# Side-chain chemistry at the interface between a nanobody and a RapH N-terminal domain

A helical surface that mixes aliphatic and aromatic side chains with amides and charges poses a double problem: a binder must cover the nonpolar groups without stranding the polar ones away from water. The site studied here, on the RapH N-terminal domain-containing protein of Bacillus altitudinis, was such a surface, and the binder was a 112-residue nanobody.

Target sequence: MASIPSPVVAIKINEWYKHIKRFNVKEAQKLREEVRKEINVMEEDEQAVLYFQLMEFRHQLMTDYVQPSKEPLEKSDYLKAIEGQGKKMSAIILF

Starting nanobody: EVQLVESGGGLVQAGGSLRLSCVASGIRLHVHLIAWYRQPPGNERDWVATILLRNTEYADSVKGRFTVSRDNAKNTLYLQMNSLEPEDTATYYCWDNVTRIWGQGTLVTVSS

The predicted pose of the binder on its target:
Amino acid sequence: MASIPSPVVAIKINEWYKHIKRFNVKEAQKLREEVRKEINVMEEDEQAVLYFQLMEFRHQLMTDYVQPSKEPLEKSDYLKAIEGQGKKMSAIILF
Amino acid sequence: EVQLVESGGGLVQAGGSLRLSCVASGIRLHVHLIAWYRQPPGNERDWVATILLRNTEYADSVKGRFTVSRDNAKNTLYLQMNSLEPEDTATYYCWDNVTRIWGQGTLVTVSS
């Protein structure tokens, strides 16, 4: 079975981000579920994985605003873990 | 269905070593941010370590003693714990950031 090209997944992540920014929760959730499946079968691309992790973090912030819960990782612990991936990813996460 | 299963806990003397495993199903660990946490008896859960891709981060209390590694073929995460101290006694959990799912935990007891 052929892997999914990473640019195809990246384009879908861009659409997911558009819905997050607009607070279109239902559409964001639909795309999130699609990307979650595709990332598991995507060709190796570390930048696409980090982009996915950024959008997953942003999506969780959106949902925590609507329905706050105690997180197993505090925001600072999560950002610390991501920041170790390099300066480029640290800048992306902070957006 | 996503599932995380920890194992490898047990009783060990201070100064000893243990290796914990976290076996995942339903996700590809390589593309997820996975963390180890521990909960000492009667205390709150503490962050221990995190891995994403090739990057690892550690809590100050375990740096130099604990090492996280991943076997992508077995979809398994490891926590190698060396120079164990009684303060390391806790139930150890792995956690997946995408699904927010915890494993059931594995108990580590370090006797002095």
């Amino acid at each position: 079975m052929a892997s999914i090209p990473s640019p195809v997944v990246a384009i879908k992540i861009n659409e997911w981000y558009k819905h997050i920014k607009r607070f279109n929760v239902k559409e964001a959730q639909k795309l999130r579920e699609e990307v979650r499946k595709e990332i598991n079968v995507m060709e190796e691309d570390e930048q696409a994985v980090l982009y996915f992790q950024l959008m997953e973090f942003r999506h969780q912030l959106m949902t925590d605003y609507v329905q706050p819960s105690k997180e197993p990782l505090e925001k600072s612990d999560y950002l610390k873990a991501i920041e170790g991936q390099g300066k480029k990813m640290s800048a992306i996460i902070l957006f | 269905e996503v599932q995380l299963v920890e194992s490898g806990g047990g009783l060990v003397q201070a100064g000893g070593s243990l290796r914990l495993s976290c076996v995942a199903s339903g996700i590809r660990l390589h593309v997820h941010l996975i963390a180890w946490y521990r909960q000492p008896p009667g205390n709150e859960r503490d962050w221990v370590a995190t891995i994403l891709l090739r990057n690892t981060e550690y809590a100050d209390s375990v740096k130099g003693r604990f090492t996280v590694s991943r076997d992508n073929a077995k979809n398994t995460l490891y926590l190698q714990m060396n120079s164990l101290e009684p303060e390391d006694t806790a139930t150890y959990y792995c956690w997946d950031n995408v699904t927010r799912i915890w494993g059931q935990g594995t108990l580590v007891t370090v006797s002095s």

All structures and changes in binding came from prediction, not measurement. Each design was made from the best so far, termed the baseline, and compared with it. Mutations always refer to the binder, and numbering runs sequentially along each chain rather than following an antibody scheme.

## His30Lys

In essence, His30Lys left predicted binding as it was. In CDR1, a hydrogen bond to target Glu44 became a salt bridge, while binder Arg100 lost its hydrogen bond to target Gln60 and approached the like-charged target Arg32. These effects may have cancelled, and histidine stayed.

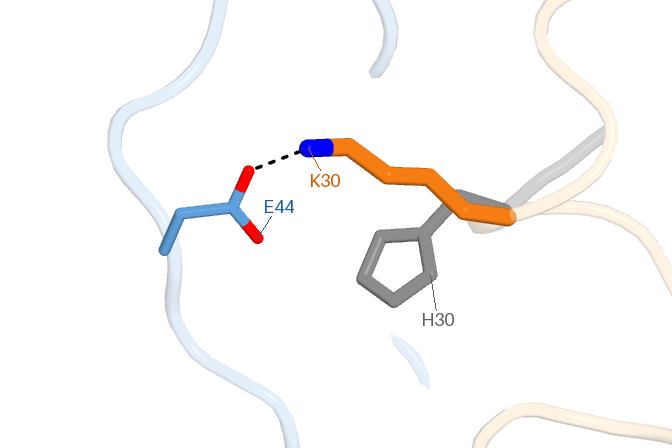
His30Lys beside target Glu44, with the old side chain gray, the new one orange and target residues blue. The close-ups each come from a single predicted structure, whose polar contacts are dashed; only those that persist from model to model count as bonds in the text.

## Leu53Ala

The binding outlook for Leu53Ala was likely negative. This CDR2 leucine had rested against target Glu46, Val49 and Leu50, whereas the alanine design could not be placed reliably. A methyl group was presumably too small to cover that largely nonpolar patch, and leucine was retained.

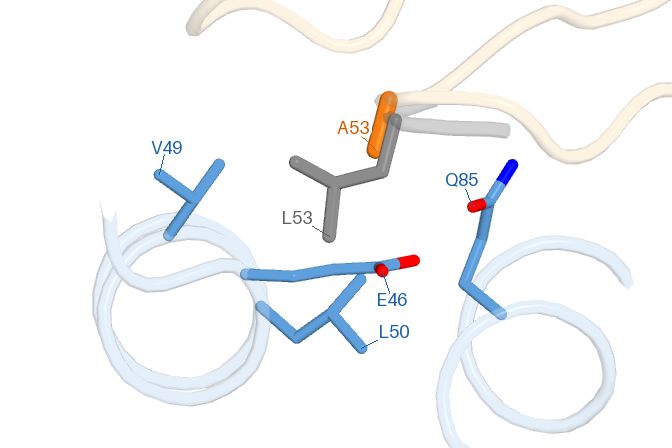
Leu53Ala with target Glu46, Val49, Leu50 and Gln85.

## His32Glu

Introducing His32Glu left the computed affinity essentially unchanged. Both side chains only grazed target Asn40 and Gln53 from CDR1, which may explain why the added charge mattered little. The baseline stood.

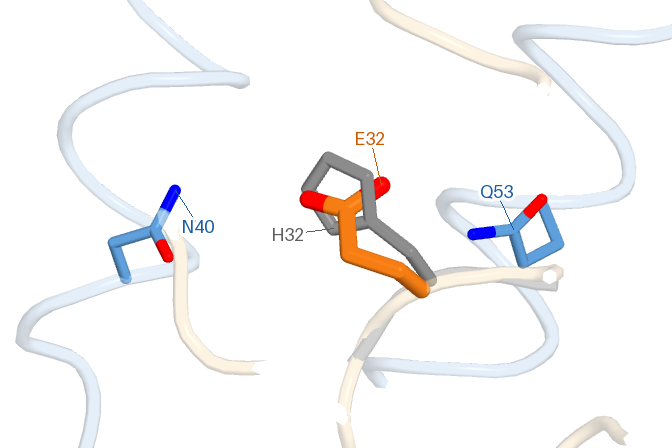
His32Glu with target Asn40 and Gln53.

## Leu33Ile

In predicted binding, Leu33Ile was an improvement over the baseline and was carried forward. This CDR1 residue kept its contact with target Ile82 but exchanged target Ala81 for Gln53. As the two side chains are isomers, the gain probably reflected shape, with isoleucine branching closer to the backbone.

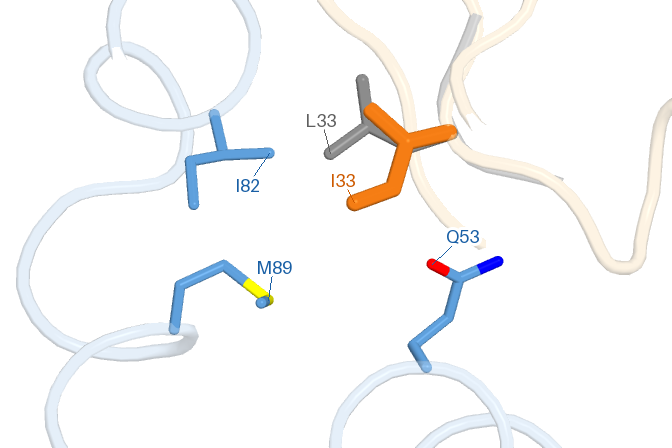
Leu33Ile with target Gln53, Ile82 and Met89, the old binder superposed on the new pose.

## Arg100Tyr

The predicted effect of Arg100Tyr was to reduce binding, so it was dropped. The CDR3 arginine had only brushed target Gln60, whereas tyrosine formed a hydrogen bond to it. The contacts did not explain the decline.

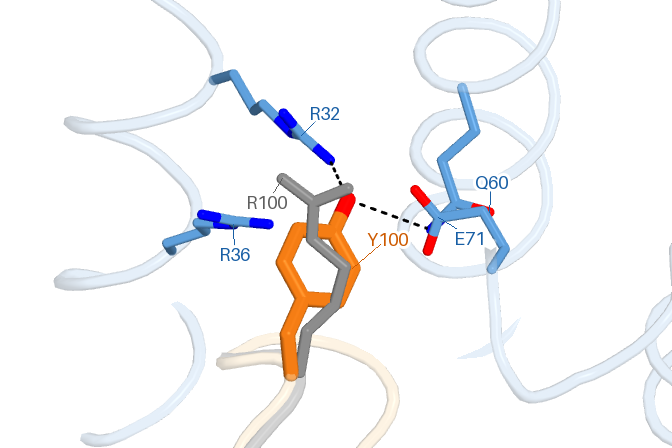
Arg100Tyr with target Arg32, Arg36, Gln60 and Glu71, the old binder superposed on the new pose.

## Ile33Phe

For Ile33Phe, the binding forecast was unfavorable. The ring lay against target Leu73, Tyr78 and Ala81, giving up isoleucine's contacts with target Gln53 and Ile82, and binder Asn97 lost its hydrogen bond to the same glutamine. Added bulk apparently could not replace these interactions, and isoleucine remained.

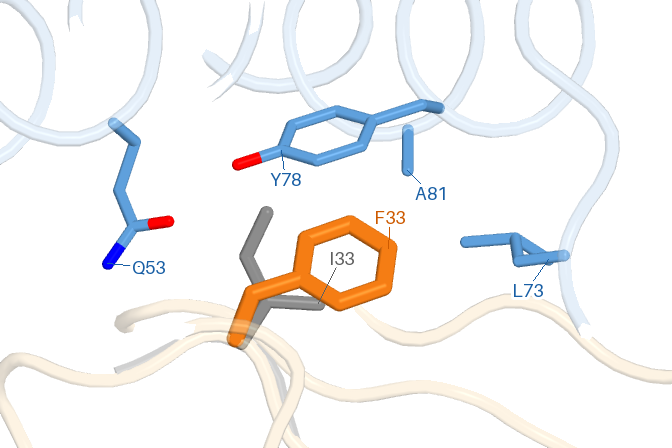
Ile33Phe with target Gln53, Leu73, Tyr78 and Ala81, the old binder superposed on the new pose.

## His32Tyr, Ile51Phe and Asn97Tyr

Introducing His32Tyr, Ile51Phe and Asn97Tyr together decreased the modelled affinity. Tyr32 reached target Phe52, while Phe51 in CDR2 found no lasting partner. In CDR3, Tyr97 lay against target Asp77 and Tyr78 and bonded through its backbone to target Gln60, but lacked asparagine's hydrogen bond to target Gln53. No single mutation could be blamed, and none was kept.

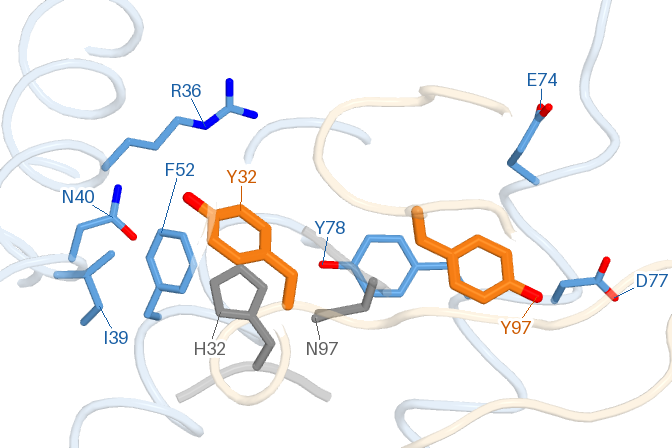
Asn97Tyr and His32Tyr with target Arg36, Ile39, Asn40, Phe52, Glu74, Asp77 and Tyr78.

## Ile33Thr

In computed binding, Ile33Thr was a large step backward and was discarded. Isoleucine had fitted against target Gln53 and Ile82, but the threonine design had no dependable binding geometry. Threonine shares isoleucine's β-branching, suggesting that the position also needed nonpolar volume.

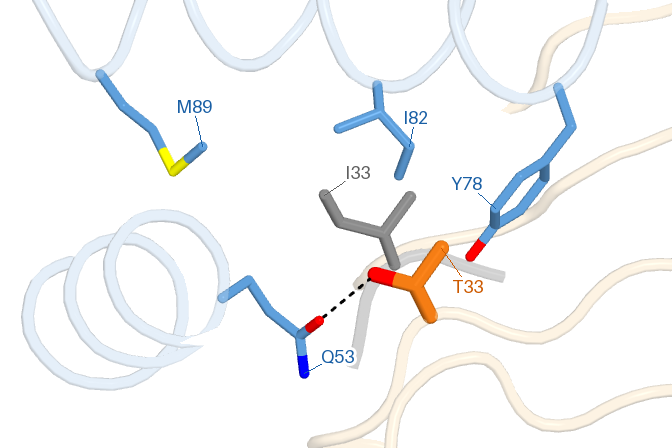
Ile33Thr with target Gln53, Tyr78, Ile82 and Met89.

## Arg100Phe

Arg100Phe weakened predicted binding, and arginine stayed. The ring settled against target Gln60 and Glu71, where arginine had made only glancing contact with the former. Both aromatics thus added contact without benefit, perhaps because arginine's charge or ease of hydration mattered more.

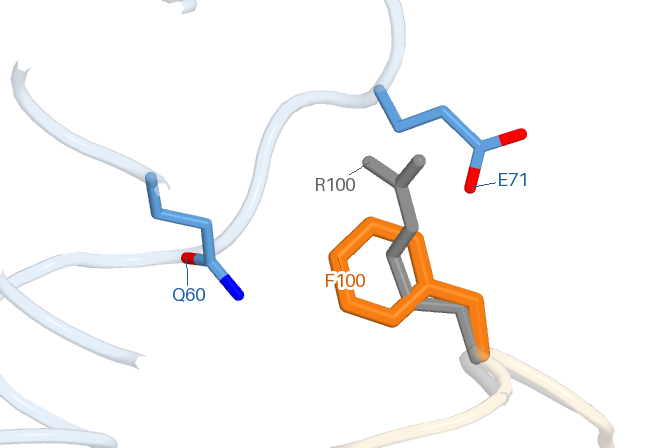
Arg100Phe with target Gln60 and Glu71, the old binder superposed on the new pose.

## Val98Thr

The predicted binding outlook for Val98Thr was positive, and it entered the baseline. This CDR3 residue preserved its backbone hydrogen bond to target Arg36 and its packing against target Phe52, and gained a hydrogen bond to target Gln53 as binder Asn97 lost its own. A hydroxyl on a valine-sized frame plausibly suited this mixed environment. Binder Trp95 also gained a hydrogen bond to target Asp77.

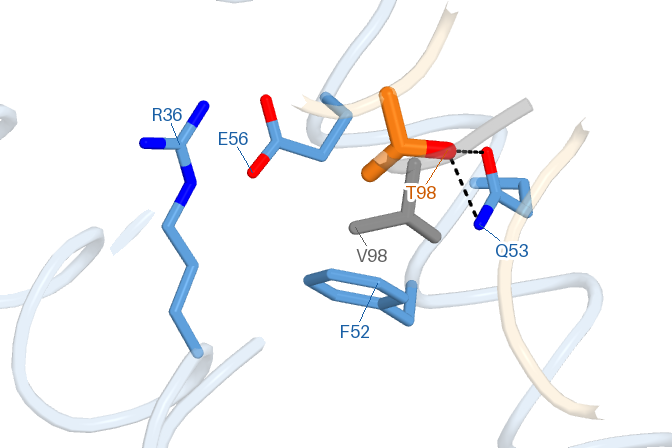
Val98Thr with target Arg36, Phe52, Gln53 and Glu56.

## Val31Phe, Leu53Ile and Trp95Arg

Introducing Val31Phe, Leu53Ile and Trp95Arg sharply decreased the expected affinity. Phe31 in CDR1 extended to target Glu44, Ile53 kept leucine's partners, and Arg95 in CDR3 traded the hydrogen bond to target Asp77 for a salt bridge with target Glu71. Binder Tyr37, Trp47 and Thr50 lost their packing against target Asp77, Lys80 and Ala81, respectively. That loosening may have been the cost, though its source was not isolated, and the set was rejected.

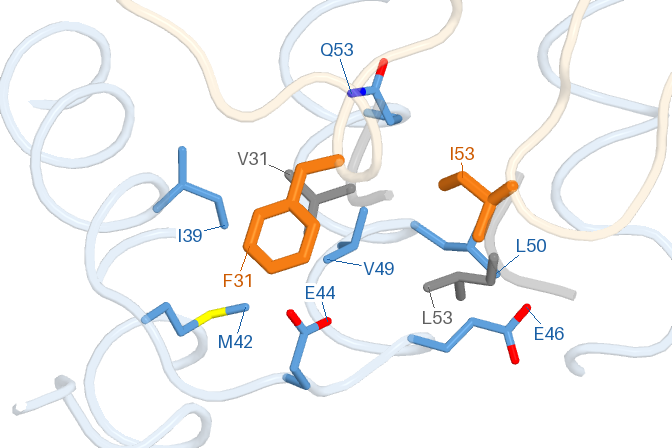
Val31Phe and Leu53Ile with target Ile39, Met42, Glu44, Glu46, Val49, Leu50 and Gln53.

## Val31Ile, Leu53Ile and Arg100Pro

In modelled binding, Val31Ile, Leu53Ile and Arg100Pro together fell behind the baseline, which stood. Ile31 exchanged target Val49 for Phe52, Ile53 additionally engaged target Gln53, and Pro100 made no persistent contact. The nanobody shifted, and its Arg28 and Tyr37 lost hydrogen bonds to target Asn40 and Asp77. Proline restricts the backbone, but any of these mutations could have been responsible.

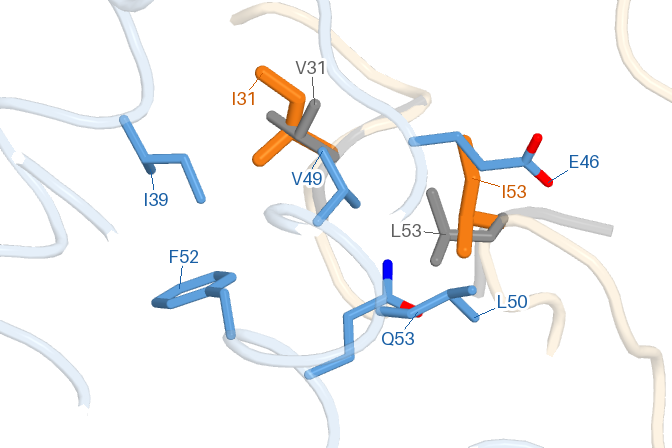
Leu53Ile and Val31Ile with target Ile39, Glu46, Val49, Leu50, Phe52 and Gln53, the old binder superposed on the new pose.

## Leu53His, Glu57Thr and Thr98Ser

The net effect of Leu53His, Glu57Thr and Thr98Ser was to reduce predicted binding. His53 no longer covered target Val49 and Leu50, and binder Arg54 lost its salt bridge with target Glu46. Ser98 hydrogen-bonded to target Glu56 in place of Gln53 and left target Phe52. Thr57 in CDR2 removed a like-charge pairing with target Glu83, but the losses seemingly outweighed this relief. None was adopted.

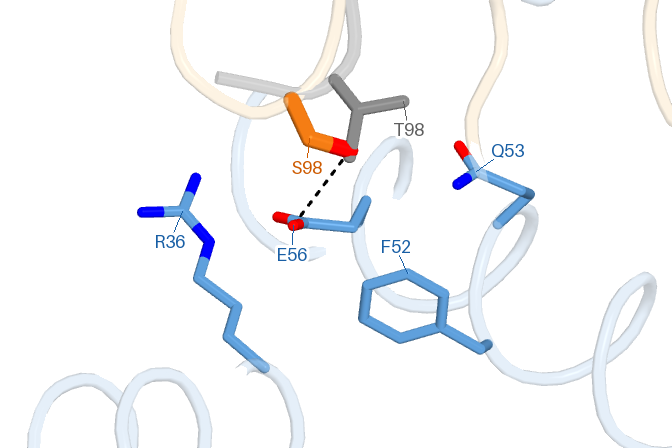
Thr98Ser with target Arg36, Phe52, Gln53 and Glu56.

## Leu52Phe

Binding prospects for Leu52Phe were computed to be poorer, so leucine was retained. In CDR2 it had touched target Gln53 and Ala81, with a backbone hydrogen bond to target Gln85. Phenylalanine spread further, onto target Val49, Leu50, Ile82 and Gln85, but lacked that bond, which broader packing may not have repaid.

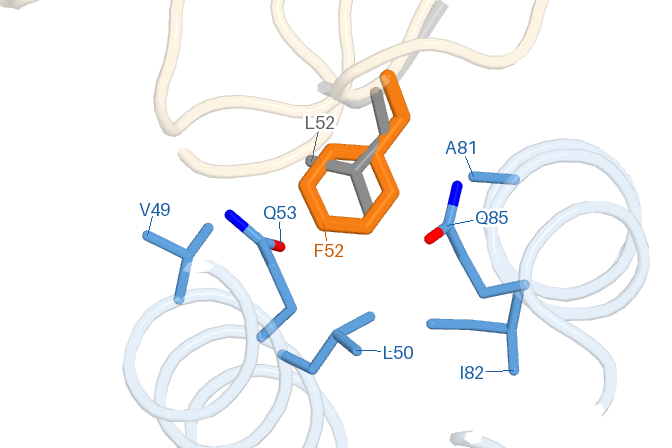
Leu52Phe with target Val49, Leu50, Gln53, Ala81, Ile82 and Gln85.

## Leu53Asp

Introducing Leu53Asp greatly decreased the predicted affinity, and the baseline was unchanged. No trustworthy arrangement of the complex emerged. In leucine's place, a carboxylate would probably be repelled by target Glu46 and poorly solvated against target Val49 and Leu50, consistent with a heavier penalty than alanine incurred.

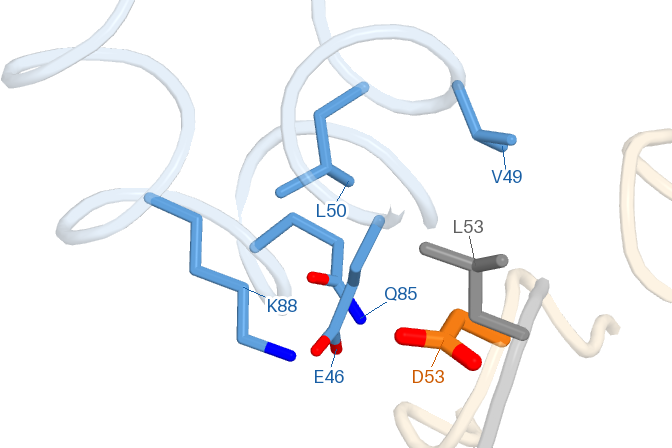
Leu53Asp with target Glu46, Val49, Leu50, Gln85 and Lys88.

## Val31Asn, Asn55His and Thr99Val

In expected binding, Val31Asn, Asn55His and Thr99Val jointly improved on the baseline and were carried forward. Asn31 replaced packing against target Ile39 with a hydrogen bond to its backbone, while holding on to target Val49 and Gln53. His55 in CDR2 still met target Gly84, and Val99 in CDR3 still skimmed target Arg36. Binder Ile27 and His32 engaged target Asn40, although binder His30 lost its bond to target Glu44. A better-seated CDR1 was a plausible cause, but the credit belonged to the set.

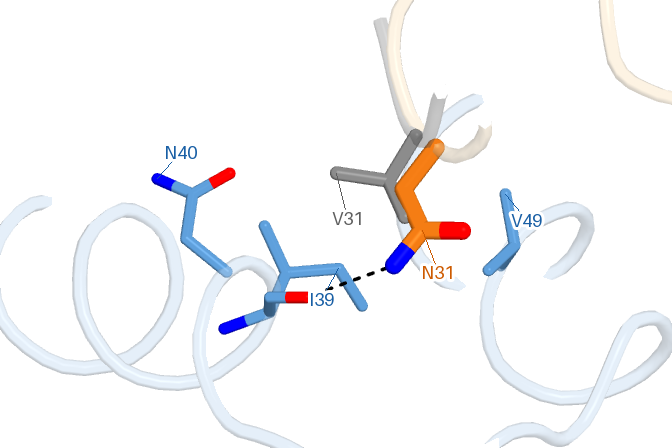
Val31Asn with target Ile39, Asn40 and Val49.

## Ile33Leu

The reversion Ile33Leu markedly reduced predicted binding and was not kept. Leucine retained contact with target Tyr78 and Ala81 but not Gln53, reinforcing the inference that isoleucine's shape mattered for reaching this glutamine.

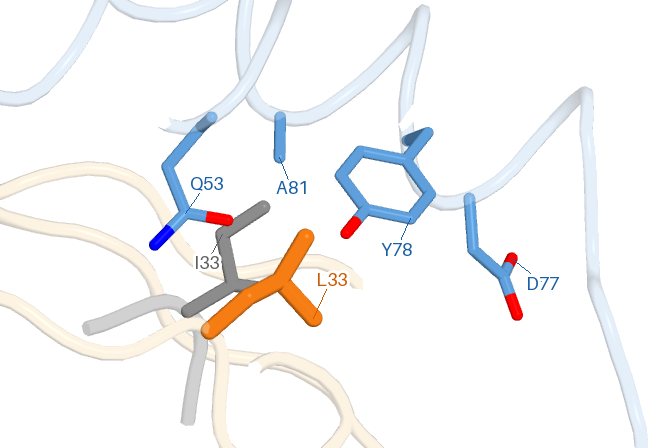
Ile33Leu with target Gln53, Asp77, Tyr78 and Ala81.

## The resulting design and the target's preferences

The best design carried Val31Asn, Leu33Ile, Asn55His, Val98Thr and Thr99Val. It was predicted to bind far better than the starting nanobody, although its interface was modelled with only moderate confidence.

Final nanobody: EVQLVESGGGLVQAGGSLRLSCVASGIRLHNHIIAWYRQPPGNERDWVATILLRHTEYADSVKGRFTVSRDNAKNTLYLQMNSLEPEDTATYYCWDNTVRIWGQGTLVTVSS

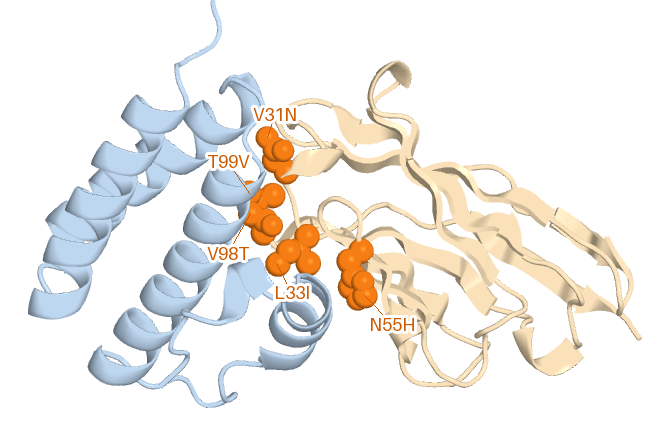
The final complex, with the target pale blue, the binder pale orange and side chains that differ from the start as orange spheres.

The predictions favored a binder that surrounded target Gln53 from all three loops while covering the neighboring nonpolar surface. Binder position 33 was best served by isoleucine, ahead of leucine, phenylalanine and threonine. Position 53 favored leucine over target Val49 and Leu50, position 52 favored leucine with its backbone bond to target Gln85, and position 98 favored threonine, which both packed and hydrogen-bonded. Asparagine suited position 31, though it was tested only in combination. Around this core, binder Arg28 held target Asn40, binder Arg54 paired with target Glu46, and binder Tyr37 and Trp95 bonded to target Asp77.

The predictions disfavored a very small or, especially, an acidic side chain at binder position 53, along with the aromatic rings tried at positions 33, 52 and 100. On this surface, modelled binding gained more from side chains of closely fitted shape and polarity than from larger ones that touched more of the target.